A methionine sits midway along a strand of the target, among alanines, valines and a glycine, with a helix of mostly small side chains nearby. This greasy patch belongs to an IclR regulatory protein from an unclassified Nocardioides, possibly just one domain of it, and the binder is an 85-residue minibinder. Every structure and every change in binding described here comes from computation, not from the bench.

Target: MNSRSSRPRAISRMGTRLPLHATGVGKVLLAHAPADVRDRVLGELAAVTPDTVTSRRVLAGQLERVRRDGYATTTEEMTLGASSVAVPVQVDGATVAAMGVVVADFRRHRARLLAGLLVAAAGVGRGLGQAPS

Starting binder: MSYKELLKKAKVFKVEKNGNDLDEKNIQEIELEIVERKVGNTKKNFFKGKFEDGREIFIDLDAFENGSLSDFPLEEILYIVFIIL

Co-folded model of the target and the binder:
Amino acid sequence: MNSRSSRPRAISRMGTRLPLHATGVGKVLLAHAPADVRDRVLGELAAVTPDTVTSRRVLAGQLERVRRDGYATTTEEMTLGASSVAVPVQVDGATVAAMGVVVADFRRHRARLLAGLLVAAAGVGRGLGQAPS
Amino acid sequence: MSYKELLKKAKVFKVEKNGNDLDEKNIQEIELEIVERKVGNTKKNFFKGKFEDGREIFIDLDAFENGSLSDFPLEEILYIVFIIL
Repeated sequence: MNSRSSRPRAISRMGTRLPLHATGVGKVLLAHAPADVRDRVLGELAAVTPDTVTSRRVLAGQLERVRRDGYATTTEEMTLGASSVAVPVQVDGATVAAMGVVVADFRRHRARLLAGLLVAAAGVGRGLGQAPS
Repeated sequence: MSYKELLKKAKVFKVEKNGNDLDEKNIQEIELEIVERKVGNTKKNFFKGKFEDGREIFIDLDAFENGSLSDFPLEEILYIVFIIL
């Protein structure tokens, strides 16, 4: 870096980085990743907010529930005041992407959000399975 | 706010090397553009993302506008996020 403070830590604020352990979409991908890939990420869990899960054991338990339940949620783990719900996007039974919504508060709409995300993810999966046009 | 405006705010990330690595340095955000494609005898709008490796994602706007999220209060969604392996 040629200048101090020329690049503040605003990169995460601009949405350039996606911490996998602190986002719903990241947790979906980690839950379905090969074990060696997941274990590497579990080896370094930086706090993004005070609510970020930074315990390997706690996160591993969350990922087991994601695999069981088919979705992930986060509350203020990446951004204070924000929560997320995320689901896998599957093509031929394989998880090839994750899709989610970030909201201020999903408690009143959680079931509708999840149901809507599952249908939308199926549509995205059809698009990802297509050859380039 | 419409689904089209919501999807324009979407954050779309790709994982290089087909995603099995999940290394943060291989995860990059991309921008989506809206493209029109002929489907049968009609034309439909899609969001199209293109990655540096030539892979493309197409997100069907009609699936959003006419589908599952149509009843959800869109003003409560801050943004939609995708990450592609």

In the starting model, the binder's last strand pairs with the target's strand through backbone hydrogen bonds to target Val96, Ala98, Gly100 and Val102. The binder's second helix lies against target Met99 and the helix bearing Gly116, Val119 and Ala120, while a binder loop reaches target Arg17, Leu20 and Arg40.

## Trial 1: position 64

For the p.Phe64His variant, binding to the target probably deteriorates. Phe64, on the binder's second helix, rests on target Met99 and Ala120. Histidine leaves both for Val119, and binder Ser68 and Leu69 lose their hold on the target helix. A smaller, polar ring seems a poor match for this nonpolar spot, and the change is dropped.

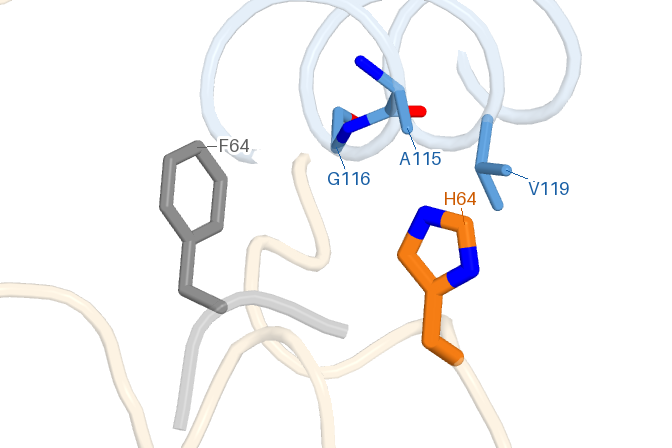
The p.Phe64His change near target Ala115, Gly116 and Val119, with the old binder laid onto the new pose, the old side chain gray, the new one orange and target residues blue. Each close-up shows one of several predicted models, with close polar atoms joined by dashes; a bond that most other predictions lack is treated as absent in the text.

## Trial 2: position 79

Predicted affinity following p.Tyr79Ser, with the starting design as reference, is about the same. Tyrosine and serine, on the binder's last strand, both touch target Val102 and hydrogen-bond to its backbone. That bond needs no particular side chain, which may be why the ring is dispensable. Tyr79 stays for now.

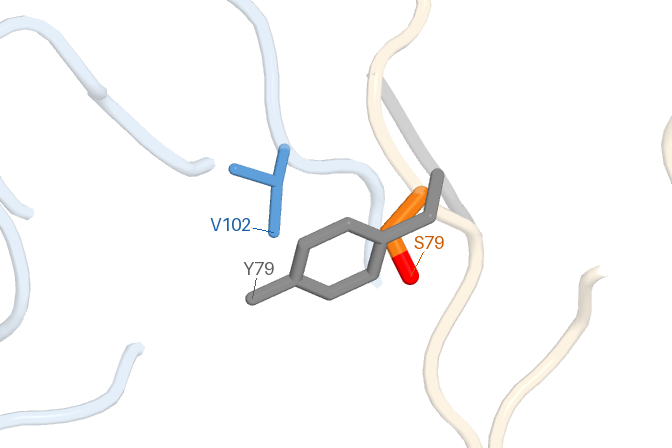
The p.Tyr79Ser change beside target Val102.

## Trial 3: position 83

The computed verdict on p.Ile83Leu is improved binding. Further along the same strand, leucine keeps the packing on target Leu18, Val25 and Leu29 and the backbone bond to Ala98, though it no longer packs against that alanine. Elsewhere, binder Ile27 gains target Leu18 and binder Gln28 gains target Met14. Moving the branch point one carbon outward may suit this hydrophobic pocket better. Leu83 is carried forward.

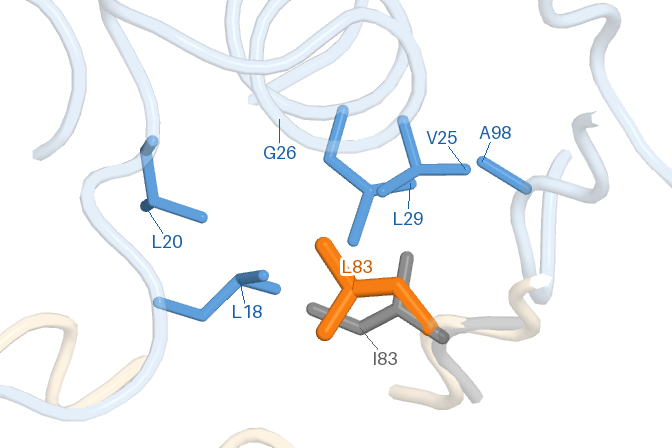
The p.Ile83Leu change among target Leu18, Val25, Leu29 and Ala98.

## Trial 4: positions 67, 72 and 79

Per the model, p.Gly67Ala + p.Phe72Tyr + p.Tyr79Glu probably enhances recognition of the target. Binder Gly67 has no steady contact, whereas alanine sets a methyl against target Gly116, Val119 and Ala120; alanine also generally steadies a helix. In the following loop, Phe72 touches target Leu113, and tyrosine reaches His109 as well. Glu79 meets target Val102 just as tyrosine does. The new packing is a plausible cause, but this trial cannot divide the credit. All three changes are kept.

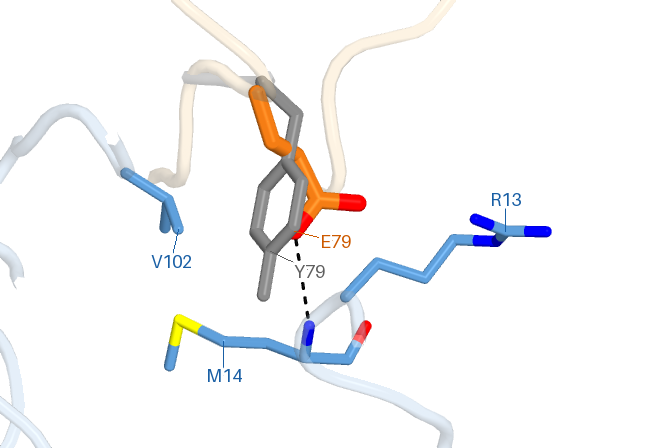
The p.Tyr79Glu change with target Arg13, Met14 and Val102.

## Trial 5: position 27

With p.Ile27Met, binding to the target is expected to improve. On the binder's second strand, isoleucine touches target Leu18, and the longer, flexible methionine spans both Leu18 and Arg17. Binder Phe13 picks up target Thr16, and binder Lys25 picks up Arg17. Fuller coverage of this target loop apparently outweighs the loss of binder Asp71's salt bridge to Arg112 and of binder Leu83's contact with Leu18. Met27 joins the best design so far.

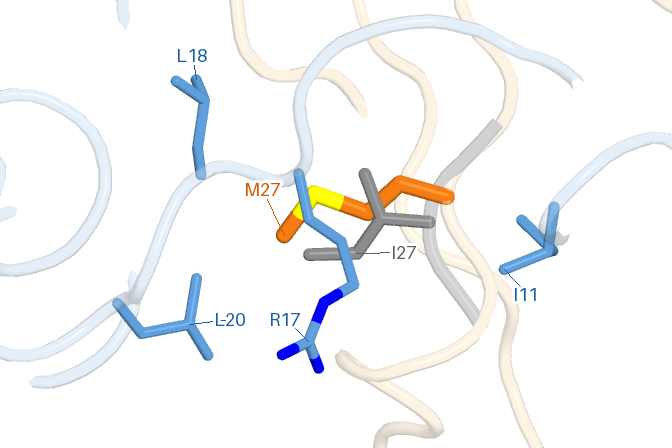
The p.Ile27Met change near target Ile11, Arg17, Leu18 and Leu20.

## Trial 6: position 82

Modelled affinity after p.Phe82Leu falls sharply against the best design so far. Phe82, on the binder's last strand, packs on target Met99; leucine does too, and even adds Val124. However, binder Ala63 loses target Gly123, Ala67 loses Ala120, and the salt bridge from binder Glu24 to target Arg40 goes. The ring may help seat the binder's helix, although the local contacts do not explain so large a drop. Phe82 stays.

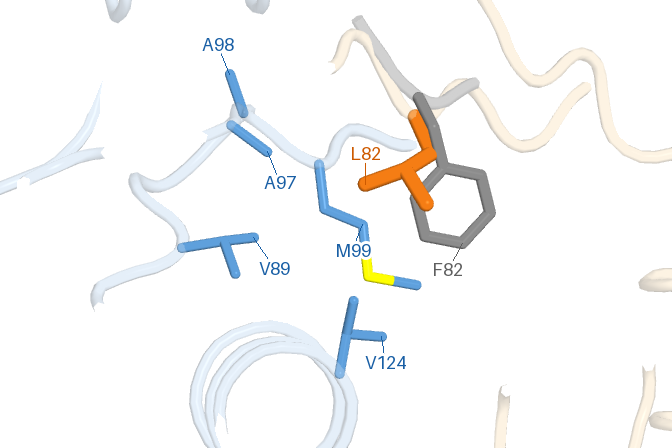
The p.Phe82Leu change among target Ala97, Ala98, Met99 and Val124.

## Trial 7: position 63

The prediction for p.Ala63Met is reduced binding. Ala63, on the binder's second helix, sits against target Gly123 and Val124. Methionine keeps Gly123 but trades Val124 for Arg126, and binder Ala67 comes off target Gly116. The helices seem to approach too closely here for a long side chain, so alanine remains.

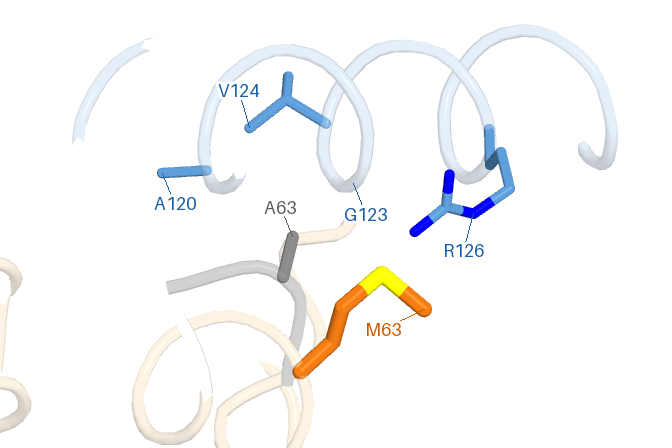
The p.Ala63Met change against target Ala120, Gly123, Val124 and Arg126.

## Trial 8: position 79

In the model, p.Glu79Tyr probably leaves recognition of the target intact. The restored tyrosine makes the same packing and backbone bond with target Val102, while peripheral contacts come and go. This suggests that the gain in trial 4 came from binder Ala67, Tyr72 or both. With nothing to choose between the variants, Glu79 is retained.

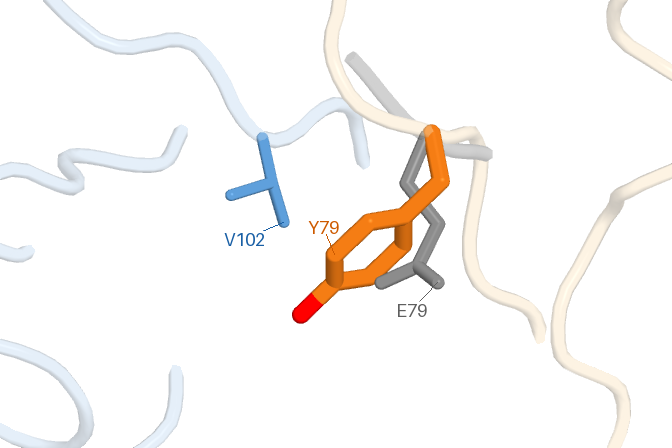
The p.Glu79Tyr change beside target Val102.

## Trial 9: positions 22, 64 and 79

For p.Leu22Tyr + p.Phe64Met + p.Glu79Arg, binding probably weakens. Leu22, in a binder loop, touches target Val37 and makes a backbone hydrogen bond to Arg40; tyrosine keeps Val37 and adds Ala33 but loses that bond. Binder Met64 holds target Met99 and Ala120, yet misses Val124, which phenylalanine reaches by this stage. Arg79 preserves the contacts with target Val102. Either loss could matter, and none of the changes is adopted.

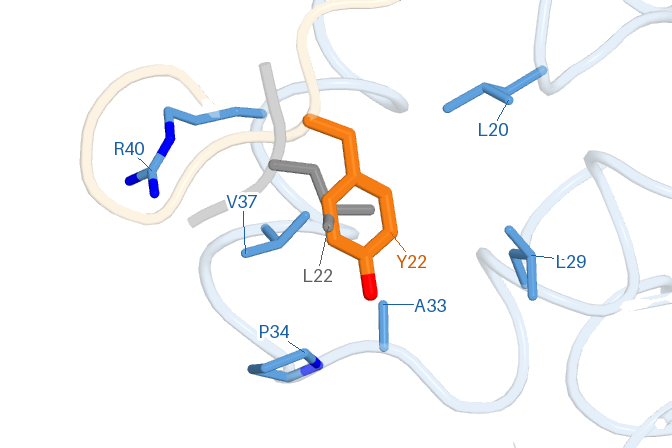
The p.Leu22Tyr change near target Ala33, Val37 and Arg40.

## Trial 10: position 67

Computed affinity following p.Ala67Phe drops far below that of the best design so far. The binder's alanine nestles against target Gly116, Val119 and Ala120. Phenylalanine gives up the latter two and lies on Leu113 and Gly116 instead. The shallow hollow over a helical glycine presumably has room for a methyl but not a ring. Ala67 stays.

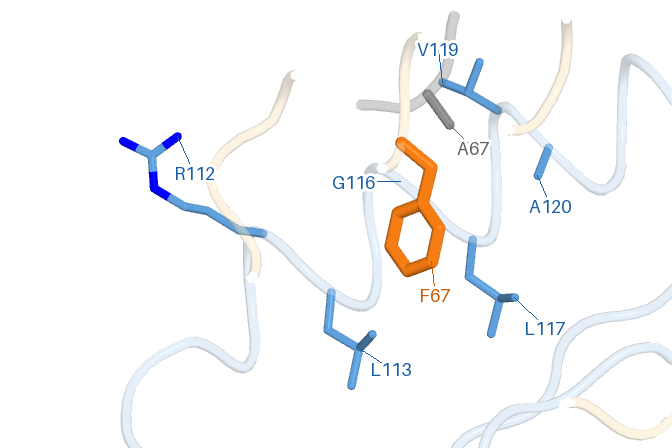
The p.Ala67Phe change against target Leu113, Gly116, Val119 and Ala120.

## Trial 11: position 85

The modelled verdict on p.Leu85Ile is essentially unchanged binding. At the binder's C-terminus, both isomers pack on target Leu29 and Val96 and keep the backbone bond to Val96. Binder Lys25 slips off target Arg17 at no evident cost. This end position seems indifferent to branching, and Leu85 is left in place.

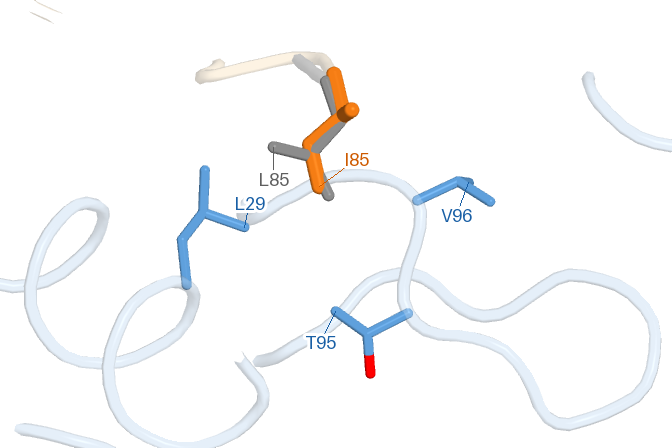
The p.Leu85Ile change with target Leu29, Thr95 and Val96.

## Trial 12: positions 69, 78 and 82

According to the model, p.Leu69Phe + p.Leu78Lys + p.Phe82Leu probably impairs recognition of the target. Binder Leu69 has no steady contact, while phenylalanine reaches target Val101, Leu113 and Gly116. Lys78 keeps leucine's contacts with target Val102 and Val103 and adds Ala104. Leu82 again touches Met99 and Val124, and again binder Ala63 loses target Gly123; binder Phe64 also loses Val124. Given trial 6, Leu82 is the likely liability, perhaps partly offset by its companions. The set is discarded.

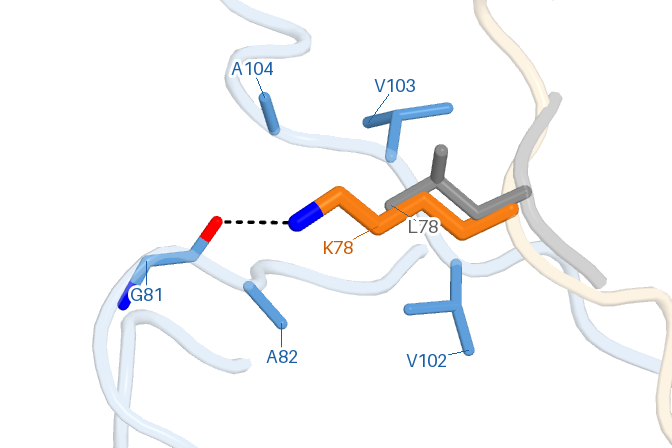
The p.Leu78Lys change beside target Val102, Val103 and Ala104.

## Trial 13: positions 27, 82 and 85

In the p.Met27Ile + p.Phe82Glu + p.Leu85Ile variant, binding probably deteriorates severely. Ile27 keeps target Leu18 but loses Arg17, Glu82 still touches target Met99, and Ile85 matches leucine's contacts. The pose shifts, taking binder Ala63 off target Gly123 and binder Phe64 off Val124. Ile85 alone looks harmless, so the likely causes are undoing the gain at position 27 and placing a carboxylate in nonpolar surroundings. Nothing is carried forward.

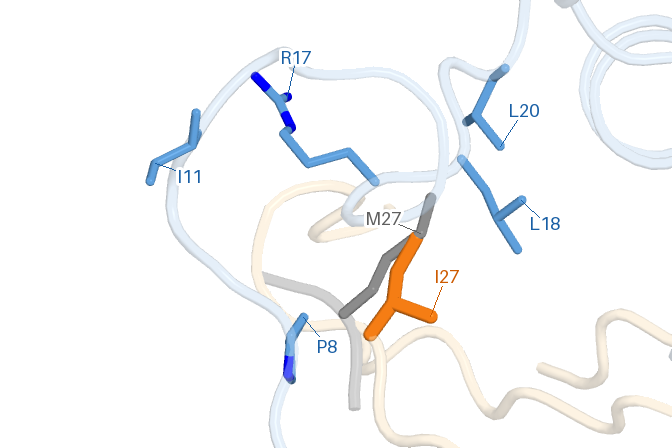
The p.Met27Ile change near target Arg17, Leu18 and Leu20.

## Trial 14: position 27

Expected affinity after p.Met27Leu decreases relative to the best design so far. Like isoleucine, leucine touches target Leu18 but not Arg17. The neighbouring binder loop rearranges its contacts: Leu22 gains target Leu20, Leu29 and Leu30, but Glu24 loses Leu20 and its salt bridge to Arg40, and Lys25 leaves Arg17. With both branched residues faring worse, methionine's reach seems to be what counts, and it stays.

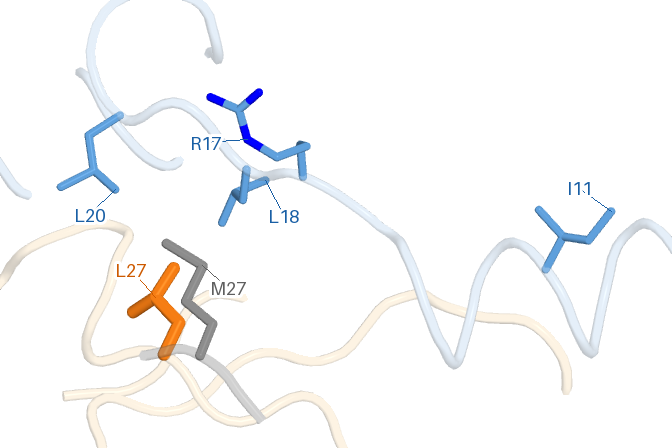
The p.Met27Leu change near target Ile11, Arg17, Leu18 and Leu20.

## Trial 15: positions 22, 37 and 82

The predicted verdict on p.Leu22His + p.Arg37Val + p.Phe82Lys is greatly reduced binding. The binder adopts a different pose, in which His22 touches target Leu20 instead of Val37 and Arg40. Binder Arg37, on the third strand, only grazes target Pro132, and valine has no steady contact. Neither does Lys82, so this position loses target Met99. A charge there is a reasonable suspect, though it is not tested alone. All three changes are dropped.

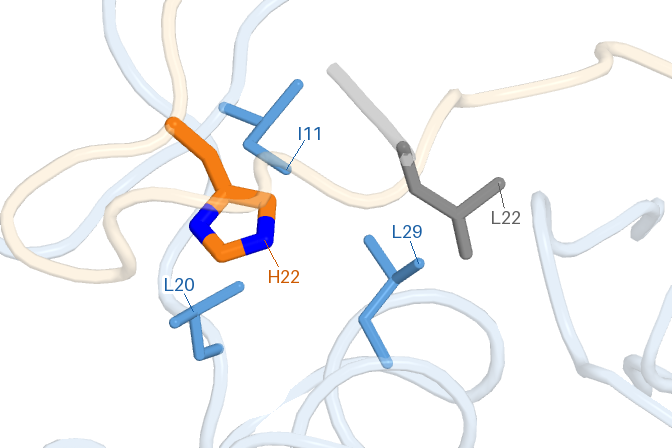
The p.Leu22His change near target Ile11, Leu20 and Leu29, with the old binder laid onto the new pose.

## Trial 16: position 84

Per the model, p.Ile84Leu probably weakens recognition of the target. Ile84, on the binder's last strand, packs on target Ala97, whereas leucine merely brushes Val96 and Ala97. Binder Glu24 and Lys25 also lose target Arg40 and Arg17, respectively. Isoleucine's beta-branching favors strand geometry and may fill this spot better, although the opposite preference at position 83 shows that local fit matters too. Ile84 is kept.

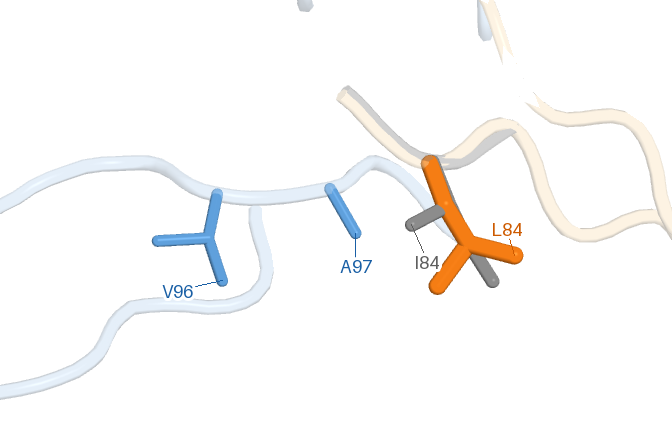
The p.Ile84Leu change beside target Val96 and Ala97.

## What the predictions favor

The overall best is the design from trial 5, carrying p.Ile27Met + p.Gly67Ala + p.Phe72Tyr + p.Tyr79Glu + p.Ile83Leu. It is predicted to bind far better than the starting design, and its interface is modelled with confidence.

Final binder: MSYKELLKKAKVFKVEKNGNDLDEKNMQEIELEIVERKVGNTKKNFFKGKFEDGREIFIDLDAFENASLSDYPLEEILEIVFLIL

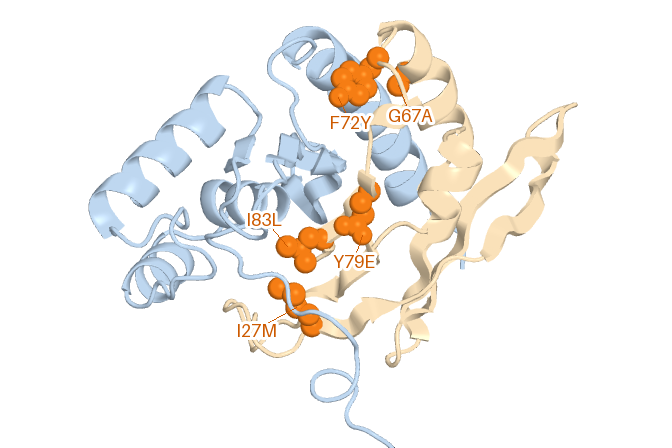
The whole final complex, with the target pale blue, the binder pale orange and the side chains that differ from the start as orange spheres.

The predictions favor a binder strand paired with the target's backbone from Val96 to Val102. Along it, they prefer phenylalanine at binder position 82 on target Met99, leucine at 83 against Val25 and Leu29, and isoleucine at 84 on Ala97. Position 85 takes leucine or isoleucine, and position 79 accepts serine, tyrosine or glutamate.

Facing the target helix, they favor small alanines at binder positions 63 and 67, over target Gly123 and Gly116, with Phe64 between them reaching Met99, Ala120 and Val124. Binder Tyr72 covers target His109 and Leu113, though its own contribution is unresolved. On the other flank, methionine at binder position 27 spans target Arg17 and Leu18, while binder Asp21, Leu22 and Glu24 engage target Arg40.

The changes to avoid, by these predictions, are bulk at binder positions 63 and 67, histidine at 64, a shorter branched residue at 27 and leucine at 84. Above all, keep the ring at 82, since every variant lacking it is predicted to bind less well.